# Mutational analysis of a nanobody against glycine cleavage system protein H

The target was glycine cleavage system protein H from *Niastella*.

Target sequence: MSKSKFVKRDLYYTNDHEWIDYQGSVAYVGICEFKLKGIKQVHQMLFPEMLGVMKKGEVIATIHYEDYKISIHMPVDGKIVSINEALLPEGNNLLLTQPENNGWVALIVPSQPYERKGLLQPEQYRIFTKRKF

Starting nanobody, numbered sequentially along the chain: QVQLQESGGGLVQPGGSLRLSCAASGDISSIRRMGWYRQSPGKQRELVATINSNGNTAHVYSVKGRFTISRENAKNAWYLQMNSLKPEDTGVYYCHAFDSSRRESWGQGTQVTVSS

The two are predicted to dock like this:
């Protein structure tokens, strides 16, 4: 009976493989599967002690795996109003299994509504990820 | 269109509890995210909590551990359980829905007053 319509997400991407999904006056932020490639287990997600008003490019979380870490950055200027606490328990794999939906990292209020300057659209990001470095 | 109706507001002492309810009608199958916002006198409307269609919740830091958003799919309703209320929680609480066409729907609001 309940037939889910395919809902078009309002997604944009950074060059550091963050995604932002605009949902009115707020947006979800996470990390793309591409950045997590090769990671078998996340040992810990760490968030800065003071999350609130952040500028584009500031670190909002770090992923710790083995002896390495990778950073997740704020995709636009804004305020972090919540984090995904389902990512906090050690040993959970939600980030690795669903990084681009239920494994979202932060809920934000952009400083300018629907700010998109400097972000990649889905097709642009797809092309970007095919580039050789 | 989705129509939203809040209930459950009132006057309560600091440390008390209230449960807000939101009933949705109309095109409810299109709702992607449901939530509660509040507006204190002289301030802008601010997010309090959200729950998406998958059941994932988020609460703003100022209410974390005290407020809990939940939903009851059979009744097309969602709730805000408000515990350990403080005077700064005083305001008008609005039920909110965001749909698949990026439209927002709001209730008319219910007053919550926390006062000794």
């Amino acid at each position: 009976m309940s037939k889910s319509k395919f809902v078009k997400r309002d997604l944009y991407y950074t060059n550091d493989h963050e995604w932002i999904d605009y949902q009115g006056s707020v947006a979800y932020v996470g990390i793309c599967e591409f950045k997590l490639k090769g990671i078998k287990q996340v040992h810990q997600m760490l968030f800065p002690e003071m999350l609130g008003v952040m500028k584009k490019g500031e670190v909002i979380a770090t992923i710790h795996y083995e002896d390495y870490k990778i950073s997740i950055h704020m995709p636009v200027d804004g305020k972090i109003v919540s984090i995904n606490e389902a990512l906090l328990p050690e040993g959970n794999n939600l980030l690795l299994t669903q990084p681009e939906n239920n494994g979202w990292v932060a809920l934000i209020v952009p400083s300018q509504p629907y700010e998109r300057k400097g972000l990649l659209q889905p097709e642009q990001y797809r092309i970007f990820t095919k580039r050789k470095f | 269109q989705v129509q939203l109706q809040e209930s459950g507001g009132g006057l309560v002492q600091p440390g008390g509890s209230l449960r807000l309810s939101c009933a949705a009608s109309g095109d409810i199958s299109s709702i992607r995210r449901m939530g509660w916002y509040r507006q204190s006198p002289g301030k802008q409307r601010e997010l309090v909590a959200t729950i998406n269609s998958n059941g994932n919740t988020a609460h703003v830091y100022s209410v974390k551990g005290r407020f809990t958003i939940s939903r009851e799919n059979a009744k097309n309703a969602w709730y805000l359980q408000m515990n350990s209320l403080k005077p700064e929680d005083t305001g008008v609480y609005y039920c909110h829905a965001f749909d698949s066409s990026r439209r927002e729907s709001w209730g008319q609001g219910t007053q919550v007053t926390v006062s000794s």

All structures and binding effects described here were computed, and none was measured.

## Step 1: R33L

In the nanobody's CDR1, R33 lay against target residues Q23 and Y28 and hydrogen-bonded to Q23, including its backbone. R33L came out behind the starting sequence in the prediction. The mutant could not be placed reliably on the target. Leucine's side chain cannot form hydrogen bonds, which may have weakened the hold on this partly polar patch.

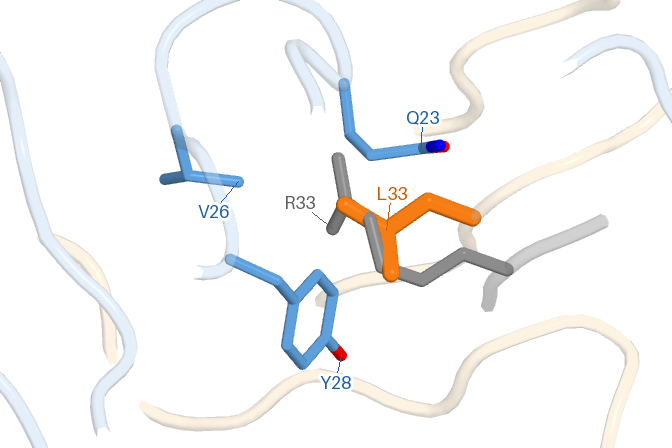
R33L near target Q23, V26 and Y28, with the old side chain in gray, the new one in orange and target residues in blue. Dashes in these pictures mark polar contacts in a single prediction; the text follows the consensus of the predictions, so the two can differ.

## Step 2: F98D+E104L

Both mutations fell in CDR3, where F98 rested on target Q23 and G24, and E104 grazed target G24 and S25. The pair gave a predicted loss. Its binding geometry was uncertain. Trading an aromatic ring for a small, charged aspartate plausibly removed useful packing, although E104L may also have contributed.

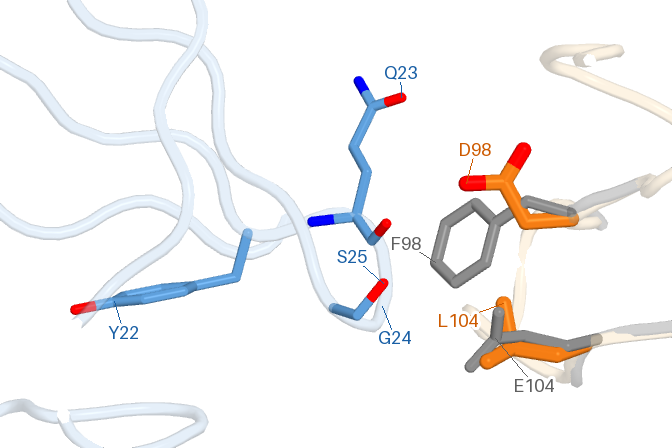
F98D+E104L laid onto the earlier design's pose, beside target Q23, G24 and S25.

## Step 3: R33H+F98Y

This step changed the two nanobody residues that lay against target Q23: R33, which also reached Y28, and F98, which also reached G24. The double mutant ranked better and became the parent sequence.

H33 stayed against target Q23 and Y28, giving up the hydrogen bonds to Q23 for one to Y28, while Y98 kept the contacts of phenylalanine. An unfavorable approach between the positive charges of nanobody R32 and target R9 also disappeared. Histidine offers both a flat ring and polar atoms, which probably suits a tyrosine neighbor, but neither mutation was tested alone.

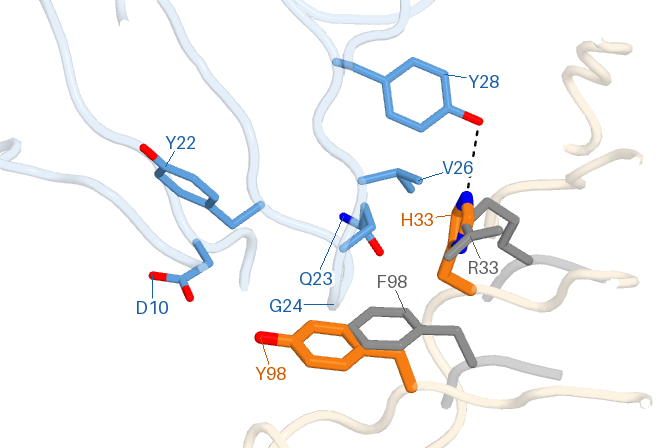
R33H+F98Y with target Q23, G24, V26 and Y28.

## Step 4: R32I+E104L

In the new parent, R32 of CDR1 ran along target V7, K8 and R9, with a hydrogen bond to the K8 backbone and a salt bridge to D21. Nanobody E104 lay against target G24. Together, these mutations were expected to reduce affinity. I32 retained only the contact with K8, and L104 scarcely reached G24. Lost polar bonds and looser packing could both have been responsible.

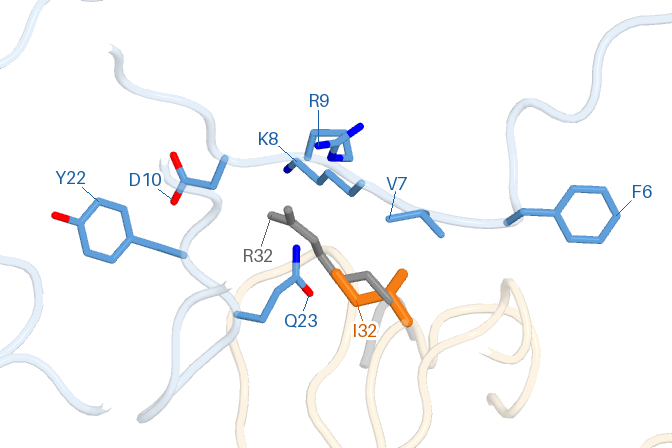
R32I beside target V7, K8, R9 and Q23.

## Step 5: T50L+H59L

In CDR2, T50 hydrogen-bonded to target Y28, and the backbone of H59 bonded to target S82. A large predicted loss followed the double mutation. No dependable model of the complex emerged. Because leucine lacks threonine's hydroxyl but can still make a backbone bond, T50L was the likelier cause, though it was not isolated.

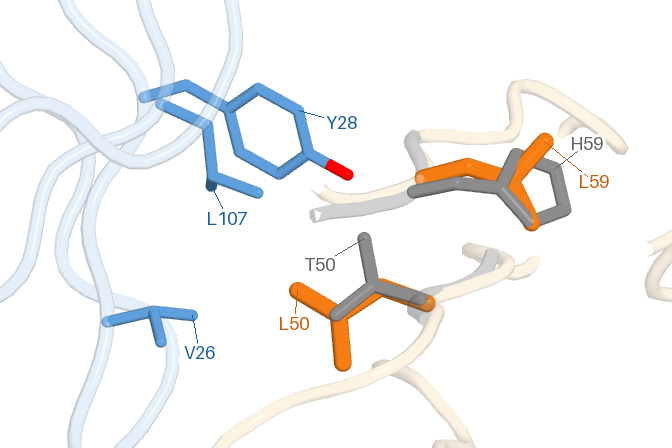
T50L+H59L near target V26, Y28 and L107.

## Step 6: H33K

Nanobody H33 sat against target Q23 and Y28 and hydrogen-bonded to the latter. With lysine in its place, the design ranked far worse. Its position on the target was unresolved. Arginine had been accommodated here, so positive charge alone was an unlikely explanation. Histidine and arginine share a flat, polar group that both lysine and leucine lack, and this may be what the site favors.

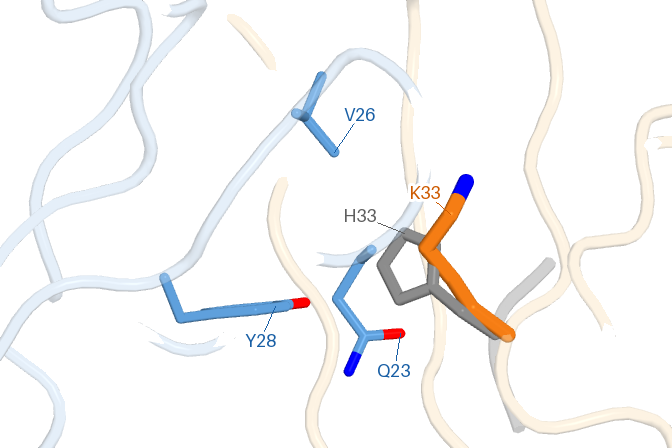
H33K with target Q23, V26 and Y28.

## Step 7: S30P+R102L

S30 in CDR1 had no persistent contact with the target. R102 in CDR3 formed a salt bridge with target D10 and a hydrogen bond with Y114, while lying near the like-charged target R116. The mutant came out far behind in the prediction. It had no well-defined binding mode. Leucine cannot pair with D10, and proline may separately have distorted CDR1.

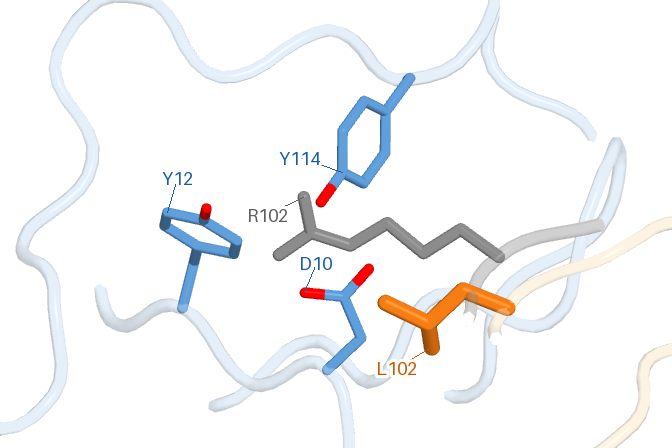
R102L laid onto the earlier design's pose, near target D10, Y12 and Y114.

## Step 8: I31Y+S100G

I31 in CDR1 made no lasting target contact, and S100 in CDR3 only brushed target V7. The combination produced a predicted loss. The complex was not modelled with confidence, and the sparse original contacts did not explain why. A bulkier residue in one loop or added flexibility in the other may have altered their shapes.

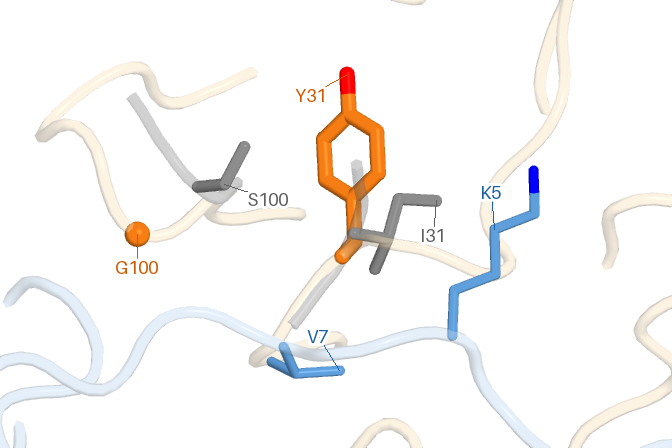
I31Y+S100G near target K5 and V7.

## Step 9: N52Y+N54T

Of these two CDR2 asparagines, N52 lightly touched target Y28 and N54 hydrogen-bonded to target N102. Replacing both was expected to reduce affinity sharply. No reliable arrangement of the two proteins was found. Tyrosine may have been too large for the space beside Y28, or threonine too short to reach N102.

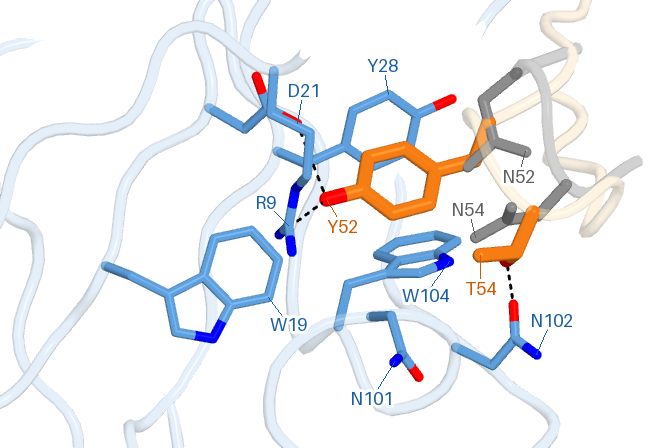
N52Y+N54T with target Y28, N101, N102 and W104.

## Step 10: S53W

S53, between those asparagines in CDR2, had no regular partner on the target. Tryptophan at this position brought a predicted gain, and the mutant became the parent sequence.

W53 lay against target R9, Q23 and Y28. Elsewhere, nanobody Y61 gained a backbone-to-backbone hydrogen bond with target V81, while nanobody N56 lost its bond to target N102. The broad indole ring probably covered surface that serine could not reach, and such rings are good partners for both arginine and tyrosine.

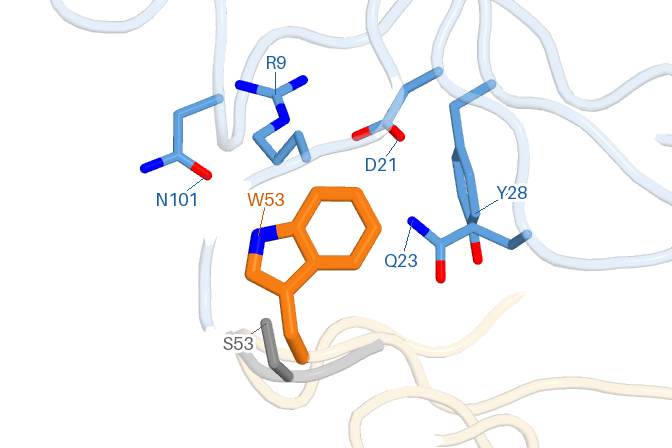
S53W beside target R9, Q23 and Y28.

## Step 11: T57Y+A58E

Both CDR2 residues neighbored target W104, which T57 skimmed and A58 contacted closely. The variant ranked far worse than its parent. Its placement on the target was uncertain. Forcing a larger, charged glutamate against tryptophan seemed a likely penalty, but the bulk of Y57 could also have interfered.

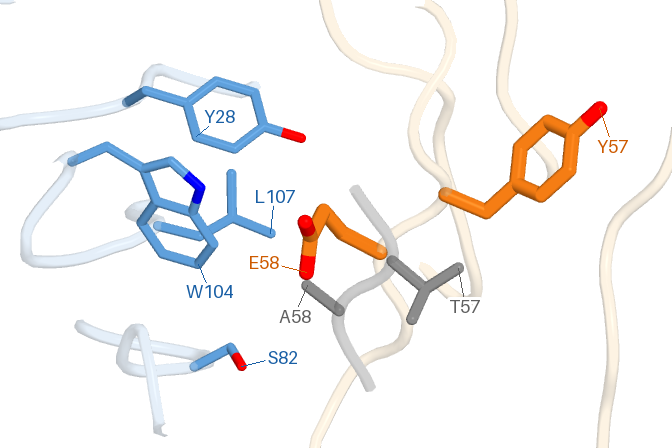
T57Y+A58E near target Y28, S82, W104 and L107.

## Step 12: R32E+H59N

In the parent containing W53, nanobody R32 made only glancing contact with target F6, V7 and Q23. Nanobody H59 still bonded to target S82 through its backbone. The prediction for the pair was essentially unchanged, and the parent was retained.

E32 lay along target V7 and K8 and hydrogen-bonded to the K8 backbone. N59 preserved the bond to S82, as expected of a main-chain interaction. Nanobody R102, however, moved close to the like-charged target R116, which may have offset any benefit.

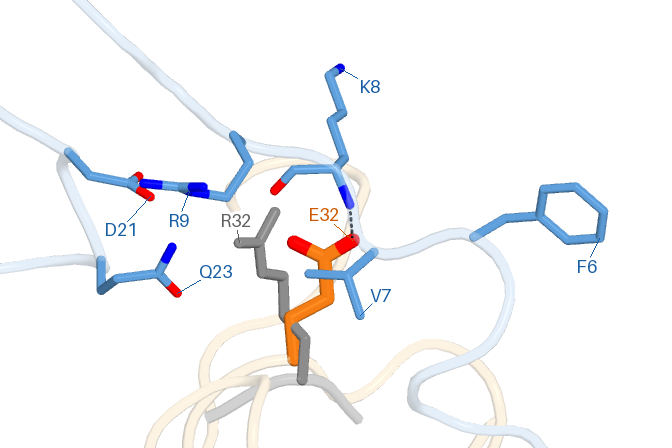
R32E with target V7, K8, D21 and Q23.

## Step 13: Y98P

Y98 in CDR3 covered target Q23 and G24. Substituting proline caused a large predicted loss. The mutant had no trustworthy binding geometry. Proline removes the aromatic surface and constrains the backbone, and either could have mattered. Both designs lacking an aromatic residue here had fallen behind, consistent with a need for a flat ring over the target's glycine.

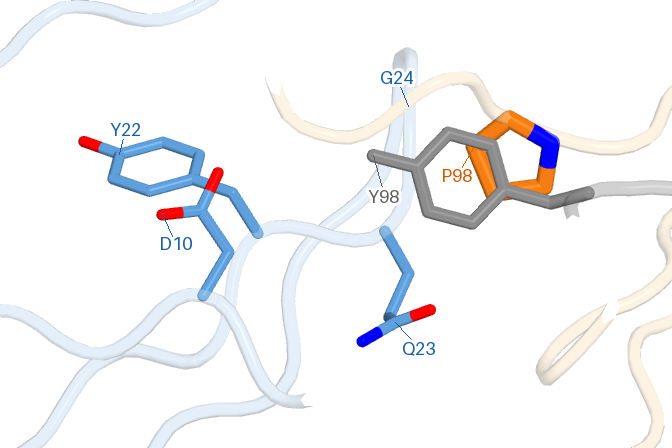
Y98P near target Y22, Q23 and G24.

## Step 14: R32T

Nanobody R32, still only brushing target F6, V7 and Q23, was changed to threonine. This mutant came out behind in the prediction.

T32 rested on target V7 alone. Nanobody W53 gained contact with target N101 and nanobody N56 regained its bond to target N102, but H33 lost its hydrogen bond to target Y28. Threonine, like the isoleucine of step 4, branches close to the backbone, a shape that may fit poorly here and disturb the adjacent histidine.

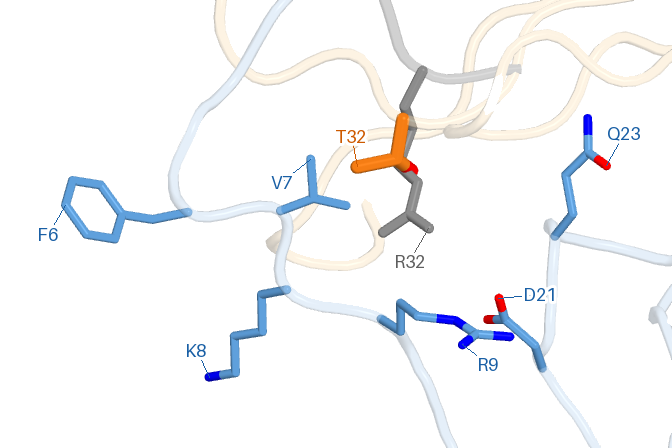
R32T beside target V7, K8 and Q23.

## Step 15: T57S

T57 in CDR2 had only marginal contact with target W104. Serine ranked about level with it, so the parent was kept. S57 had no consistent target contact, while nanobody R32 settled against target K8. The threonine methyl group therefore appeared to contribute little.

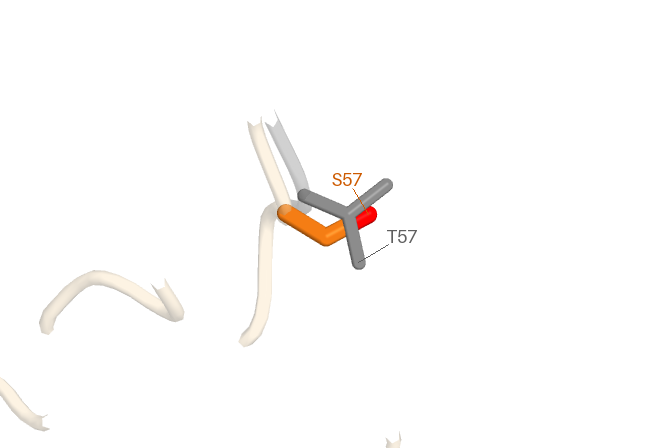
T57S, with no target residue close enough to be drawn.

## Step 16: R32F

Phenylalanine replaced nanobody R32 at its loose contact with target F6, V7 and Q23. Predicted affinity stayed about the same, and the mutation was not carried forward. F32 lay against target K8 and Q23, and nanobody E104 made contact with target G24. The site evidently had room for a ring, but added packing without a hydrogen bond seemed to offer no net advantage.

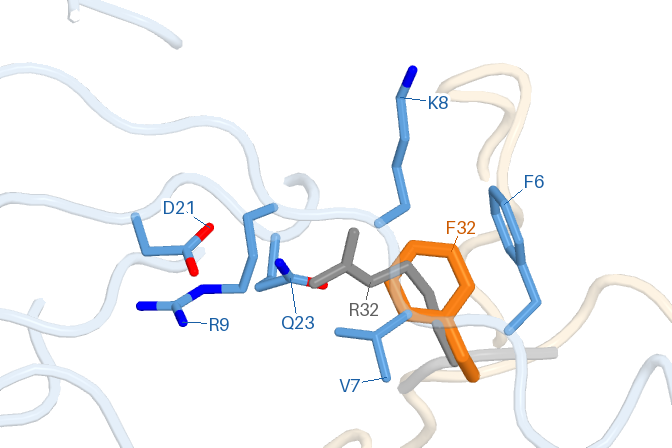
R32F with target V7, K8 and Q23.

## Step 17: R32Q

Glutamine was introduced in place of the same nanobody arginine, which grazed target F6, V7 and Q23. The mutation was expected to enhance affinity greatly, and this design became the parent sequence.

Q32 lay along target V7 and K8 and hydrogen-bonded to both the K8 backbone and Q23. Elsewhere on the nanobody, W53 reached target V7, N56 bonded to target W104 and E104 met target G24, although Y61 lost its backbone bond to target V81.

Glutamine's neutral amide can both donate and accept hydrogen bonds, which probably let it link the two target segments without bringing a charge near target R9 or D21. The similarly shaped glutamate had bonded only to K8, albeit in a double mutant. Phenylalanine had reached both segments without bonding to either, and the branched residues had made fewer contacts.

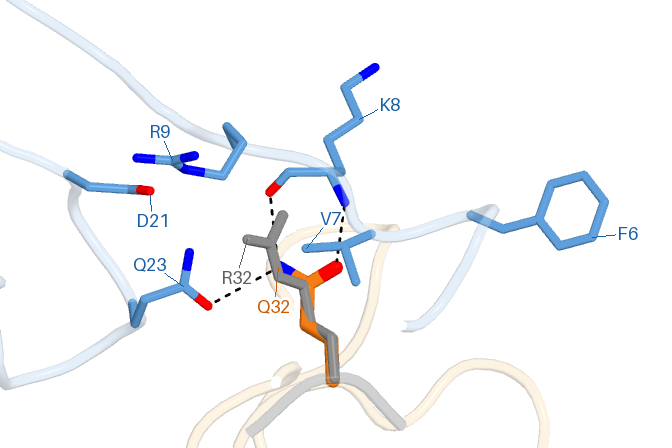
R32Q beside target V7, K8, R9, D21 and Q23.

## The resulting design

The best design carried R32Q+R33H+S53W+F98Y. It ranked far better than the starting nanobody, and its interface was predicted with confidence.

Final sequence: QVQLQESGGGLVQPGGSLRLSCAASGDISSIQHMGWYRQSPGKQRELVATINWNGNTAHVYSVKGRFTISRENAKNAWYLQMNSLKPEDTGVYYCHAYDSSRRESWGQGTQVTVSS

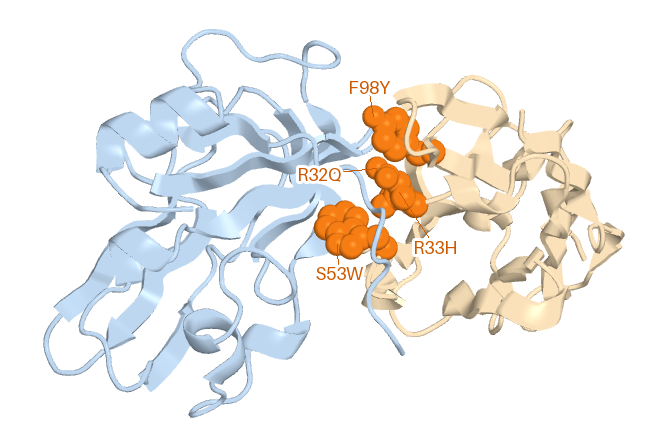
The final complex, with the target in pale blue, the nanobody in pale orange and side chains that differ from the start as orange spheres.

## What the predictions favor

The modelled interface centered on target Q23 and Y28, flanked by V7 to R9 and by G24. The predictions favored glutamine at nanobody position 32 to bond with the target's K8 backbone and Q23, and tryptophan at 53 to cover V7, R9, Q23 and Y28. They also favored a flat, polar residue at 33 against Y28 and an aromatic ring at 98 over Q23 and G24, with histidine and tyrosine ranking best as a pair.

Around this center, nanobody R102 paired with target D10, K64 with target E85, N54 with target N101 and N102, and E104 with target S25. Framework residues L47, V60 and Y61 supplied packing against target V26 and V81. These contacts appear worth preserving, although none was tested by a single mutation. Nanobody position 57 tolerated serine, and 59, which bonded through its backbone, appeared to tolerate asparagine.

The predictions disfavored leucine or lysine at nanobody position 33, proline at 98 and threonine at 32. Evidence from paired mutations argued more tentatively against isoleucine at 32, aspartate at 98, leucine at 50, 102 or 104, bulk at 52 and a charged residue at 58 facing target W104.